Side-chain changes at the interface of a nanobody with a DUF6908 domain-containing protein

The target, a DUF6908 domain-containing protein from the PVC group, had the sequence MKALNKNTQAILDRLIAIAKAGGGHTKIDNAPGHFMAACVEIIGKVDGHNDLVSVAHYGEQNGDAMRDPDIVFEVSEIHAWPISYRNDYMGINNEAVEYDENGMFHGCRRKMQADITDCANMLLRNIAAQQGI

The starting binder, a nanobody, had the sequence QVQLQESGGGLVQAGGSLRLSCAASGNISSIIVTGWYRQAPGKEREFVAGIWDDVTNYADSVKGRFTISRDNAKNTVYLQMNSLKPEDTAVYYCAAVLKNELTMYWGQGTQVTVSS

The site comprised a helical face running from Lys111 to Asn126, strand residues including Tyr85, Asn87, Gly91, Ile92 and Asn94, and the loop residues Tyr89, Met90 and Arg109. Numbering is sequential along each chain, with no antibody scheme applied. All structures and changes in binding were computed, and none was confirmed by measurement. Each mutant was made from, and compared with, the best design so far, termed the template.

Introducing Ile32→Gly/Asp54→Ser/Met104→Phe gave much looser predicted binding. In the template, Ile32 of CDR1 lay against target Asp115, Asp54 of CDR2 formed a salt bridge with target Arg109, and Met104 of CDR3 touched target Met90. The mutant could not be placed reliably. Lost packing, lost charge pairing or a rigid ring crowding Met90 could each have contributed.

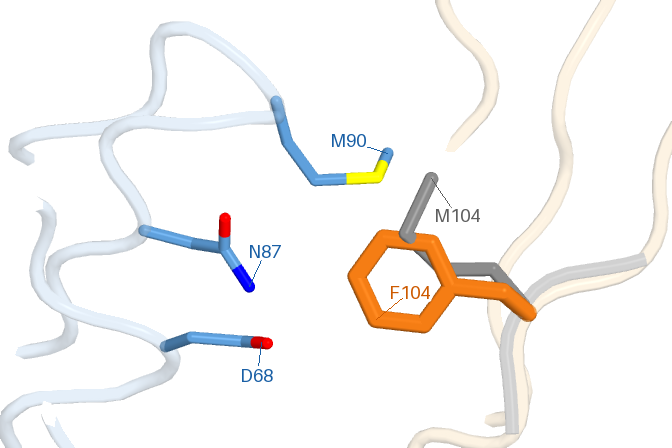
Met104→Phe overlaid on the template pose near target Asp68, Asn87 and Met90, with the old side chain in gray, the new in orange and target residues in blue. Each close-up shows one of several predicted models, with close polar atoms joined by dashes; the text goes by what most predictions agree on, which may be fewer bonds.

The binder was next altered by Leu102→Arg, which kept its modelled grip about as it was. This CDR3 residue exchanged nonpolar contact with target Met122 for a salt bridge and a backbone hydrogen bond to target Asp68. The polar gain apparently offset the lost packing, and the template retained leucine.

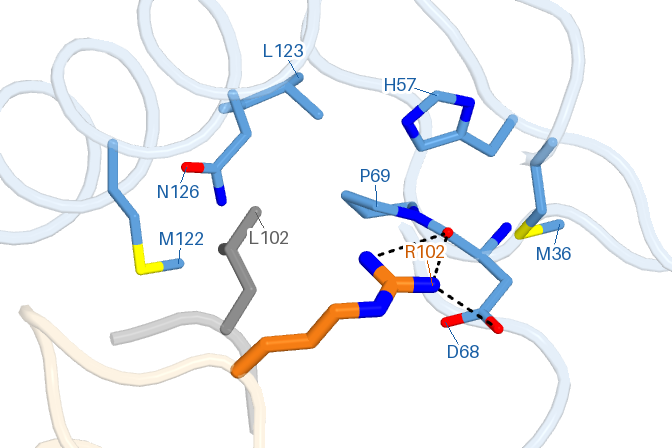
Leu102→Arg with target Asp68, Met122 and their neighbors.

Ile32→Asn/Lys99→Thr/Asn100→His greatly weakened predicted affinity and left no dependable pose. Besides Ile32 on target Asp115, the changes involved CDR3 residues at the edge of the helix: Lys99 had grazed Asp115, Asp118 and Cys119, and Asn100 had grazed Asp118 and Met122. Removing a hydrophobic side chain and a positive charge beside this acidic surface may have been costly, although the effects were not separated.

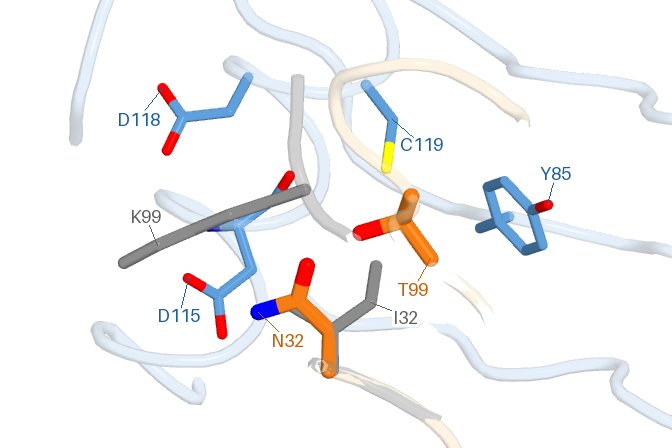
Lys99→Thr and Ile32→Asn overlaid on the template pose near target Tyr85, Asp115, Asp118 and Cys119.

The Asp54→Gly/Asn57→Ser mutant was a weaker predicted binder than the template. In CDR2, Asp54 had paired with target Arg109 and Asn57 had hydrogen-bonded to target Asn94. Glycine removed the charge and could have made the loop more flexible, while serine shortened the reach of position 57. The pose was uncertain, and neither change could be blamed individually.

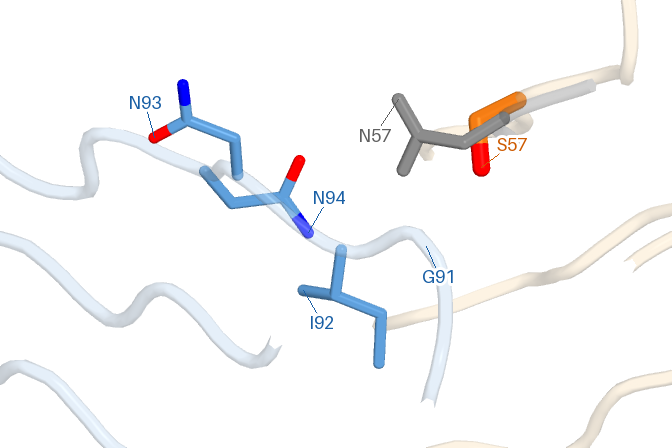
Asn57→Ser beside target Gly91, Ile92, Asn93 and Asn94.

The computed verdict on Asp54→Pro/Val55→Ile was reduced binding, again without a trustworthy pose. Proline could not replace the salt bridge to target Arg109 and would have constrained the CDR2 backbone. Isoleucine added bulk where Val55 had rested on target Arg109 and Met112. Every mutant lacking Asp54 had fared poorly, suggesting a useful charge pair, though each carried other changes.

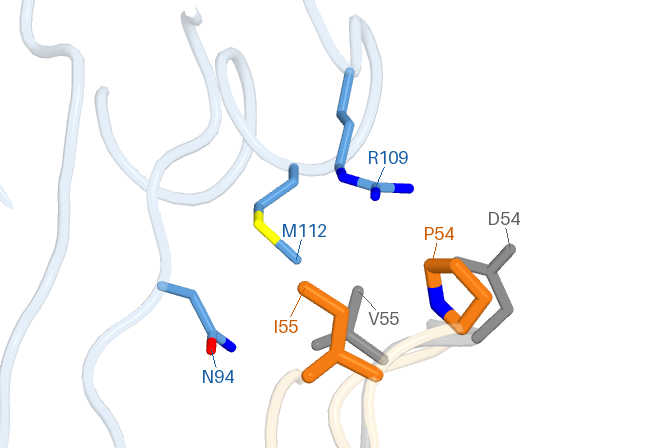
Val55→Ile and Asp54→Pro with target Asn94, Arg109 and Met112.

Val33→Ala was probably neutral for predicted binding. The shorter CDR1 side chain only brushed target Ile92, against which valine had packed, while binder Leu102 gained contact with target Asn126. The full bulk of valine thus seemed dispensable, but the template was kept.

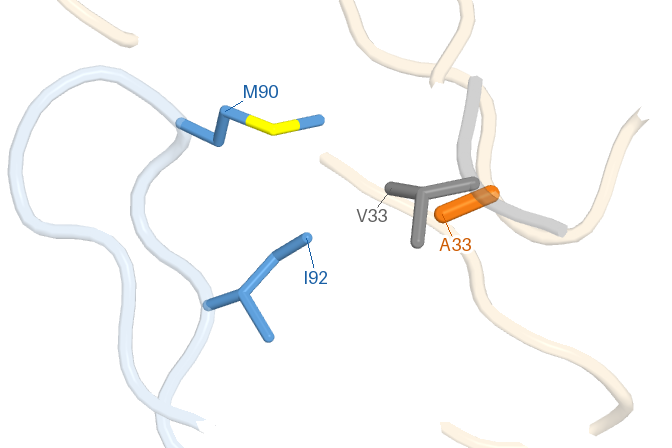
Val33→Ala beside target Met90 and Ile92.

Introducing Trp52→Met/Val97→Ile produced tighter modelled binding. Met52 in CDR2 preserved the contacts of tryptophan with target Tyr85, Ile92, Met112 and Ile116, and also reached Asn94. Ile97 in CDR3 stayed on target Met90 and extended to Asn87. Binder Asp53 gave up its salt bridge with target Lys111, but escaped the like charge of Asp115 and settled against Met112. Framework Tyr37 moved its hydrogen bond from the backbone of target Met90 to that of Tyr89. A flexible methionine and a slightly longer branched chain may together have allowed a closer fit. This mutant became the template.

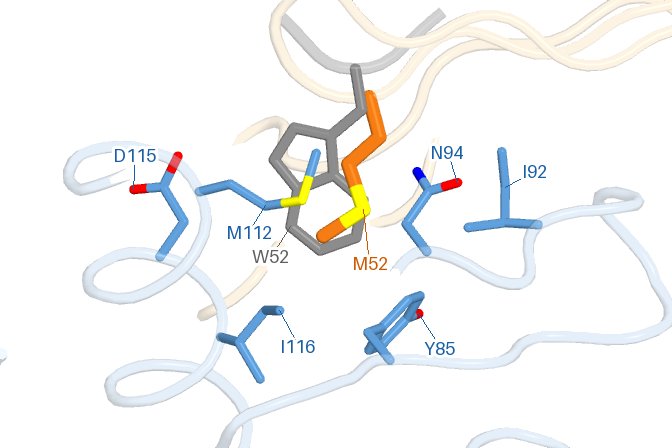
Trp52→Met among target Tyr85, Ile92, Asn94, Met112, Asp115 and Ile116.

With Thr34→Asp/Ile97→Gly, the predicted grip was greatly loosened and no convincing pose emerged. Glycine removed the side chain that had covered target Asn87 and Met90, and aspartate placed a charge where Thr34 of CDR1 had lightly touched Met90. A cavity or a poorly solvated carboxylate beside this methionine would each be expected to be unfavorable.

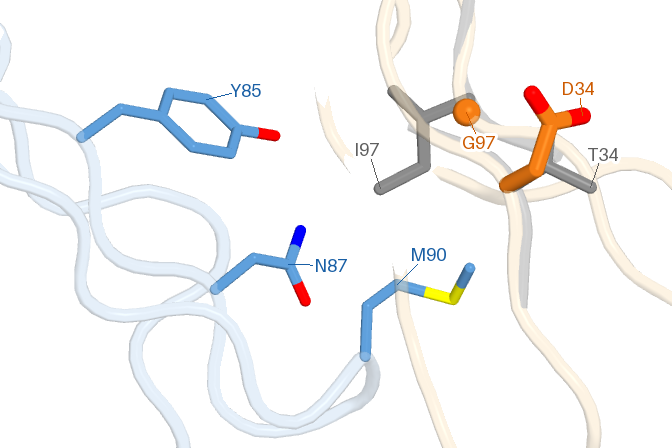
Ile97→Gly and Thr34→Asp overlaid on the template pose near target Tyr85, Asn87 and Met90.

The reversion Met52→Trp weakened predicted affinity. Tryptophan occupied the same hydrophobic patch but did not reach target Asn94. Binder Asp53 returned from target Met112 to Lys111, Val55 lost contact with target Asn94, and Lys99 lost the salt bridge to target Asp115 that it made in the template. Because Ile97 remained, this comparison isolated an advantage of methionine, perhaps because the rigid indole displaced neighboring contacts.

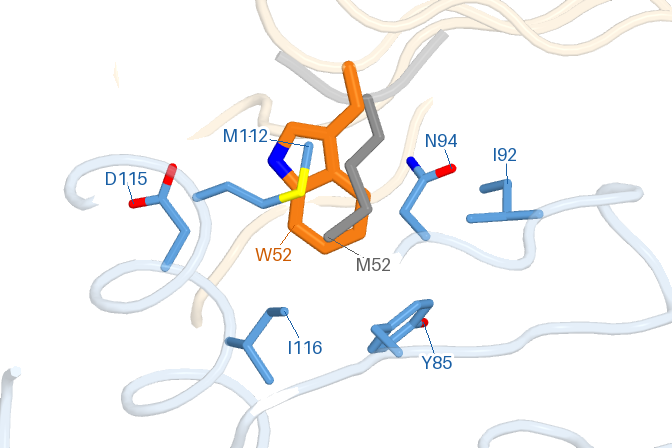
Met52→Trp among target Tyr85, Ile92, Asn94, Met112, Asp115 and Ile116.

Set against the template, the Asn57→Trp mutant was a far weaker predicted binder. Asparagine had lain against target Ile92 while hydrogen-bonding to Asn94. No reliable pose was found with tryptophan, suggesting that there was too little room for a large ring against this strand.

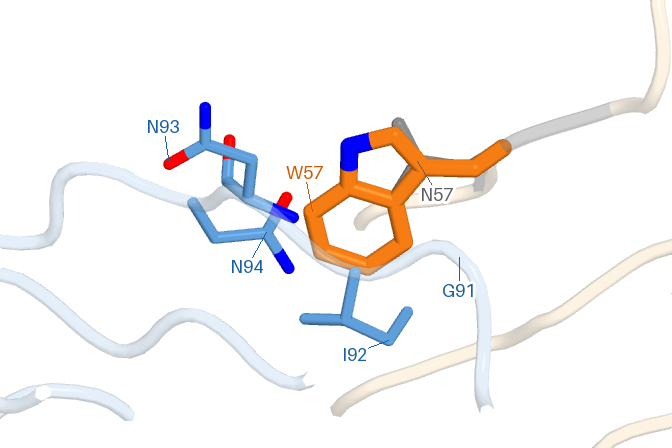
Asn57→Trp overlaid on the template pose beside target Gly91, Ile92, Asn93 and Asn94.

For Ile32→Glu/Ile97→Glu/Asn100→Lys, the verdict was essentially unchanged predicted binding. The nanobody, however, adopted a different pose. Glu32 formed a salt bridge with target Lys20, whereas isoleucine had touched Asp115 and Cys119. Glu97 made no stable contact in place of the packing on Asn87 and Met90, and Lys100, at a position formerly near Met122, paired with target Glu77. The result therefore did not show that the original site tolerated these charges, and the mutant was not adopted.

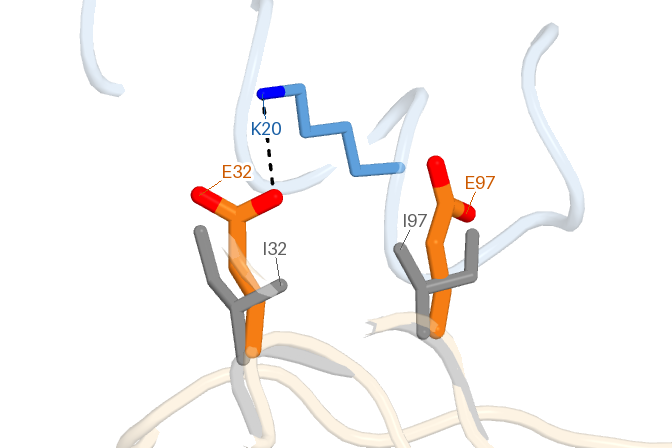
Ile32→Glu and Ile97→Glu, with the template overlaid on the new pose and target Lys20 shown.

Val33→Ile/Lys99→Arg/Asn100→Ser probably made a worse binder, according to the prediction. Ile33 touched target Tyr85, Met90 and Ile92 as valine had, and Ser100 remained marginal to Met122. Arg99 preserved the salt bridges with target Asp115 and Asp118 but came close to the positive Lys111. Binder Met52 also lost contact with target Asn94, and Ala95 with Met90. Repulsion or added bulk may have disturbed the fit.

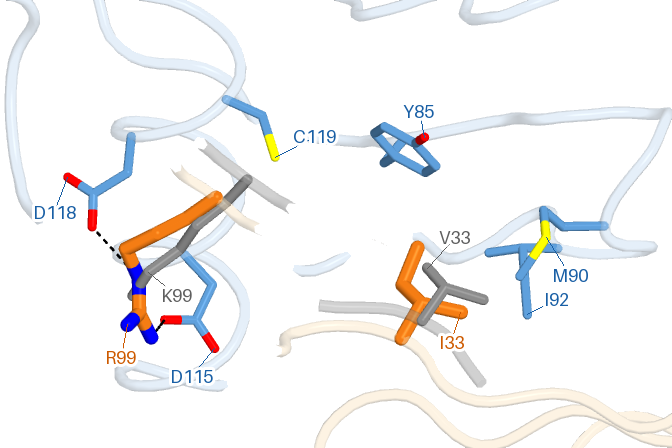
Lys99→Arg and Val33→Ile with target Tyr85, Met90, Ile92, Asp115, Asp118 and Cys119.

Introducing Val33→Asn/Asp53→Met/Leu102→Phe led to much looser computed binding, with no well-defined pose. Asparagine brought a polar amide to the largely nonpolar surface of target Tyr85, Met90 and Ile92. Methionine removed the charge from a residue lying against target Lys111 and Met112, and phenylalanine put a ring where leucine had fitted against target Cys119, Met122 and Leu123. Any of these could have been responsible.

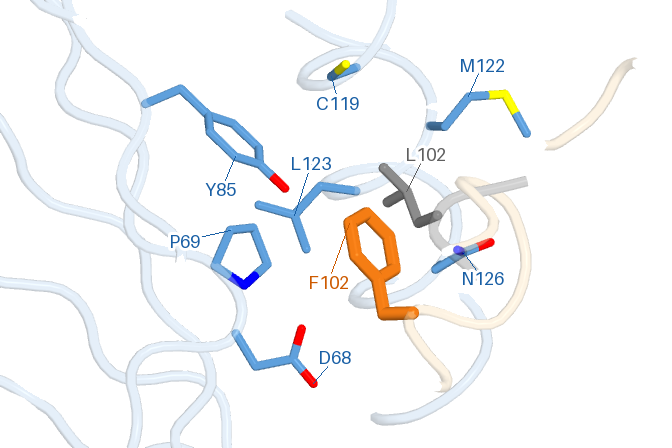
Leu102→Phe near target Tyr85, Cys119, Met122, Leu123 and Asn126.

The binder was then altered by Asn57→Ser alone, and its predicted grip tightened. Serine gave up the contacts with target Ile92 and Asn94 and hydrogen-bonded to the backbone of Gly91. The gain came despite lost packing of binder Asp53 on target Met112, Val55 on Arg109 and Ala95 on Met90. A small hydroxyl-bearing residue apparently suited this strand, so the earlier decline with Asp54→Gly/Asn57→Ser may have reflected the glycine or the different template. Ser57 was carried forward.

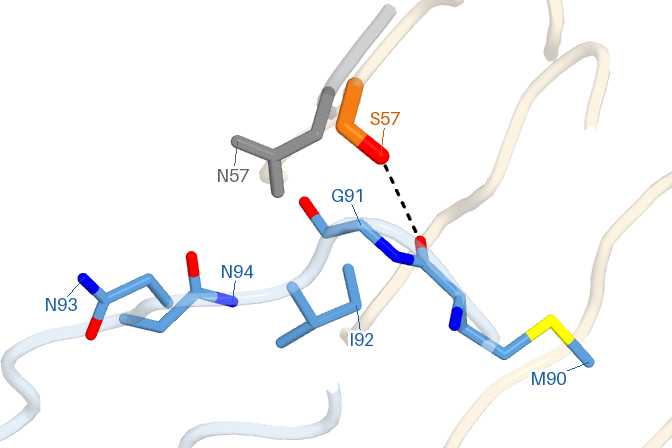
Asn57→Ser beside the target segment from Met90 to Asn94.

Ile32→Leu/Thr56→Ala/Glu101→Lys greatly improved predicted affinity. Leu32 kept the contact with target Asp115 and added Tyr85 and Cys119, plausibly because branching farther from the backbone let it reach between helix and strand. Position 56 in CDR2 had no lasting target contact before or after, and position 101 in CDR3 still only skimmed Met122. Leucine offered the most visible explanation, but it was not tested alone, and the charge reversal could have helped at a distance from the acidic helix. All three changes were retained.

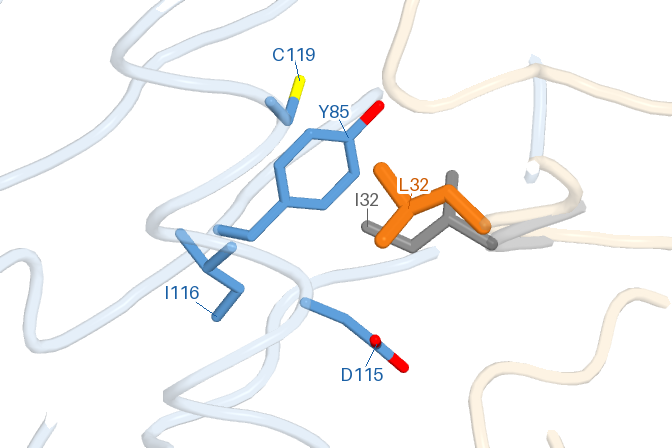
Ile32→Leu with target Tyr85, Asp115, Ile116 and Cys119.

This mutant was the best design overall, with a confidently modelled interface and far stronger predicted binding than the starting nanobody. It carried Ile32→Leu/Trp52→Met/Thr56→Ala/Asn57→Ser/Val97→Ile/Glu101→Lys and had the sequence QVQLQESGGGLVQAGGSLRLSCAASGNISSILVTGWYRQAPGKEREFVAGIMDDVASYADSVKGRFTISRDNAKNTVYLQMNSLKPEDTAVYYCAAILKNKLTMYWGQGTQVTVSS

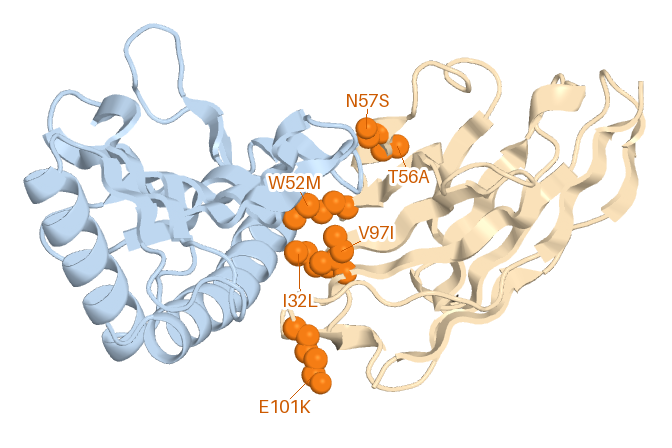
The whole final complex, with the target in pale blue, the binder in pale orange and side chains differing from the start as orange spheres.

Taken together, the predictions favored moderately sized hydrophobic side chains at the center of the interface. Binder position 52 preferred methionine to tryptophan against target Tyr85, Ile92, Met112 and Ile116. In the best design, Leu32 spanned target Tyr85, Asp115 and Cys119, and binder Val33, Phe47, Ile97 and Met104 surrounded target Met90, with Tyr37 bonded to the adjacent backbone. Position 57 favored a small hydrogen-bonding residue facing target Gly91. At the margins, the favored designs kept complementary charges, with Asp54 opposite target Arg109 and Lys99 opposite Asp115 and Asp118, although neither was tested alone. Alanine at 33 and arginine at 102 were tolerated without gain. The predictions argued most directly against tryptophan at 52 or 57 and, on the weaker evidence of combined changes, against removing Asp54, placing glycine or polar residues at 32, 33 or 97, or introducing a charge beside target Met90.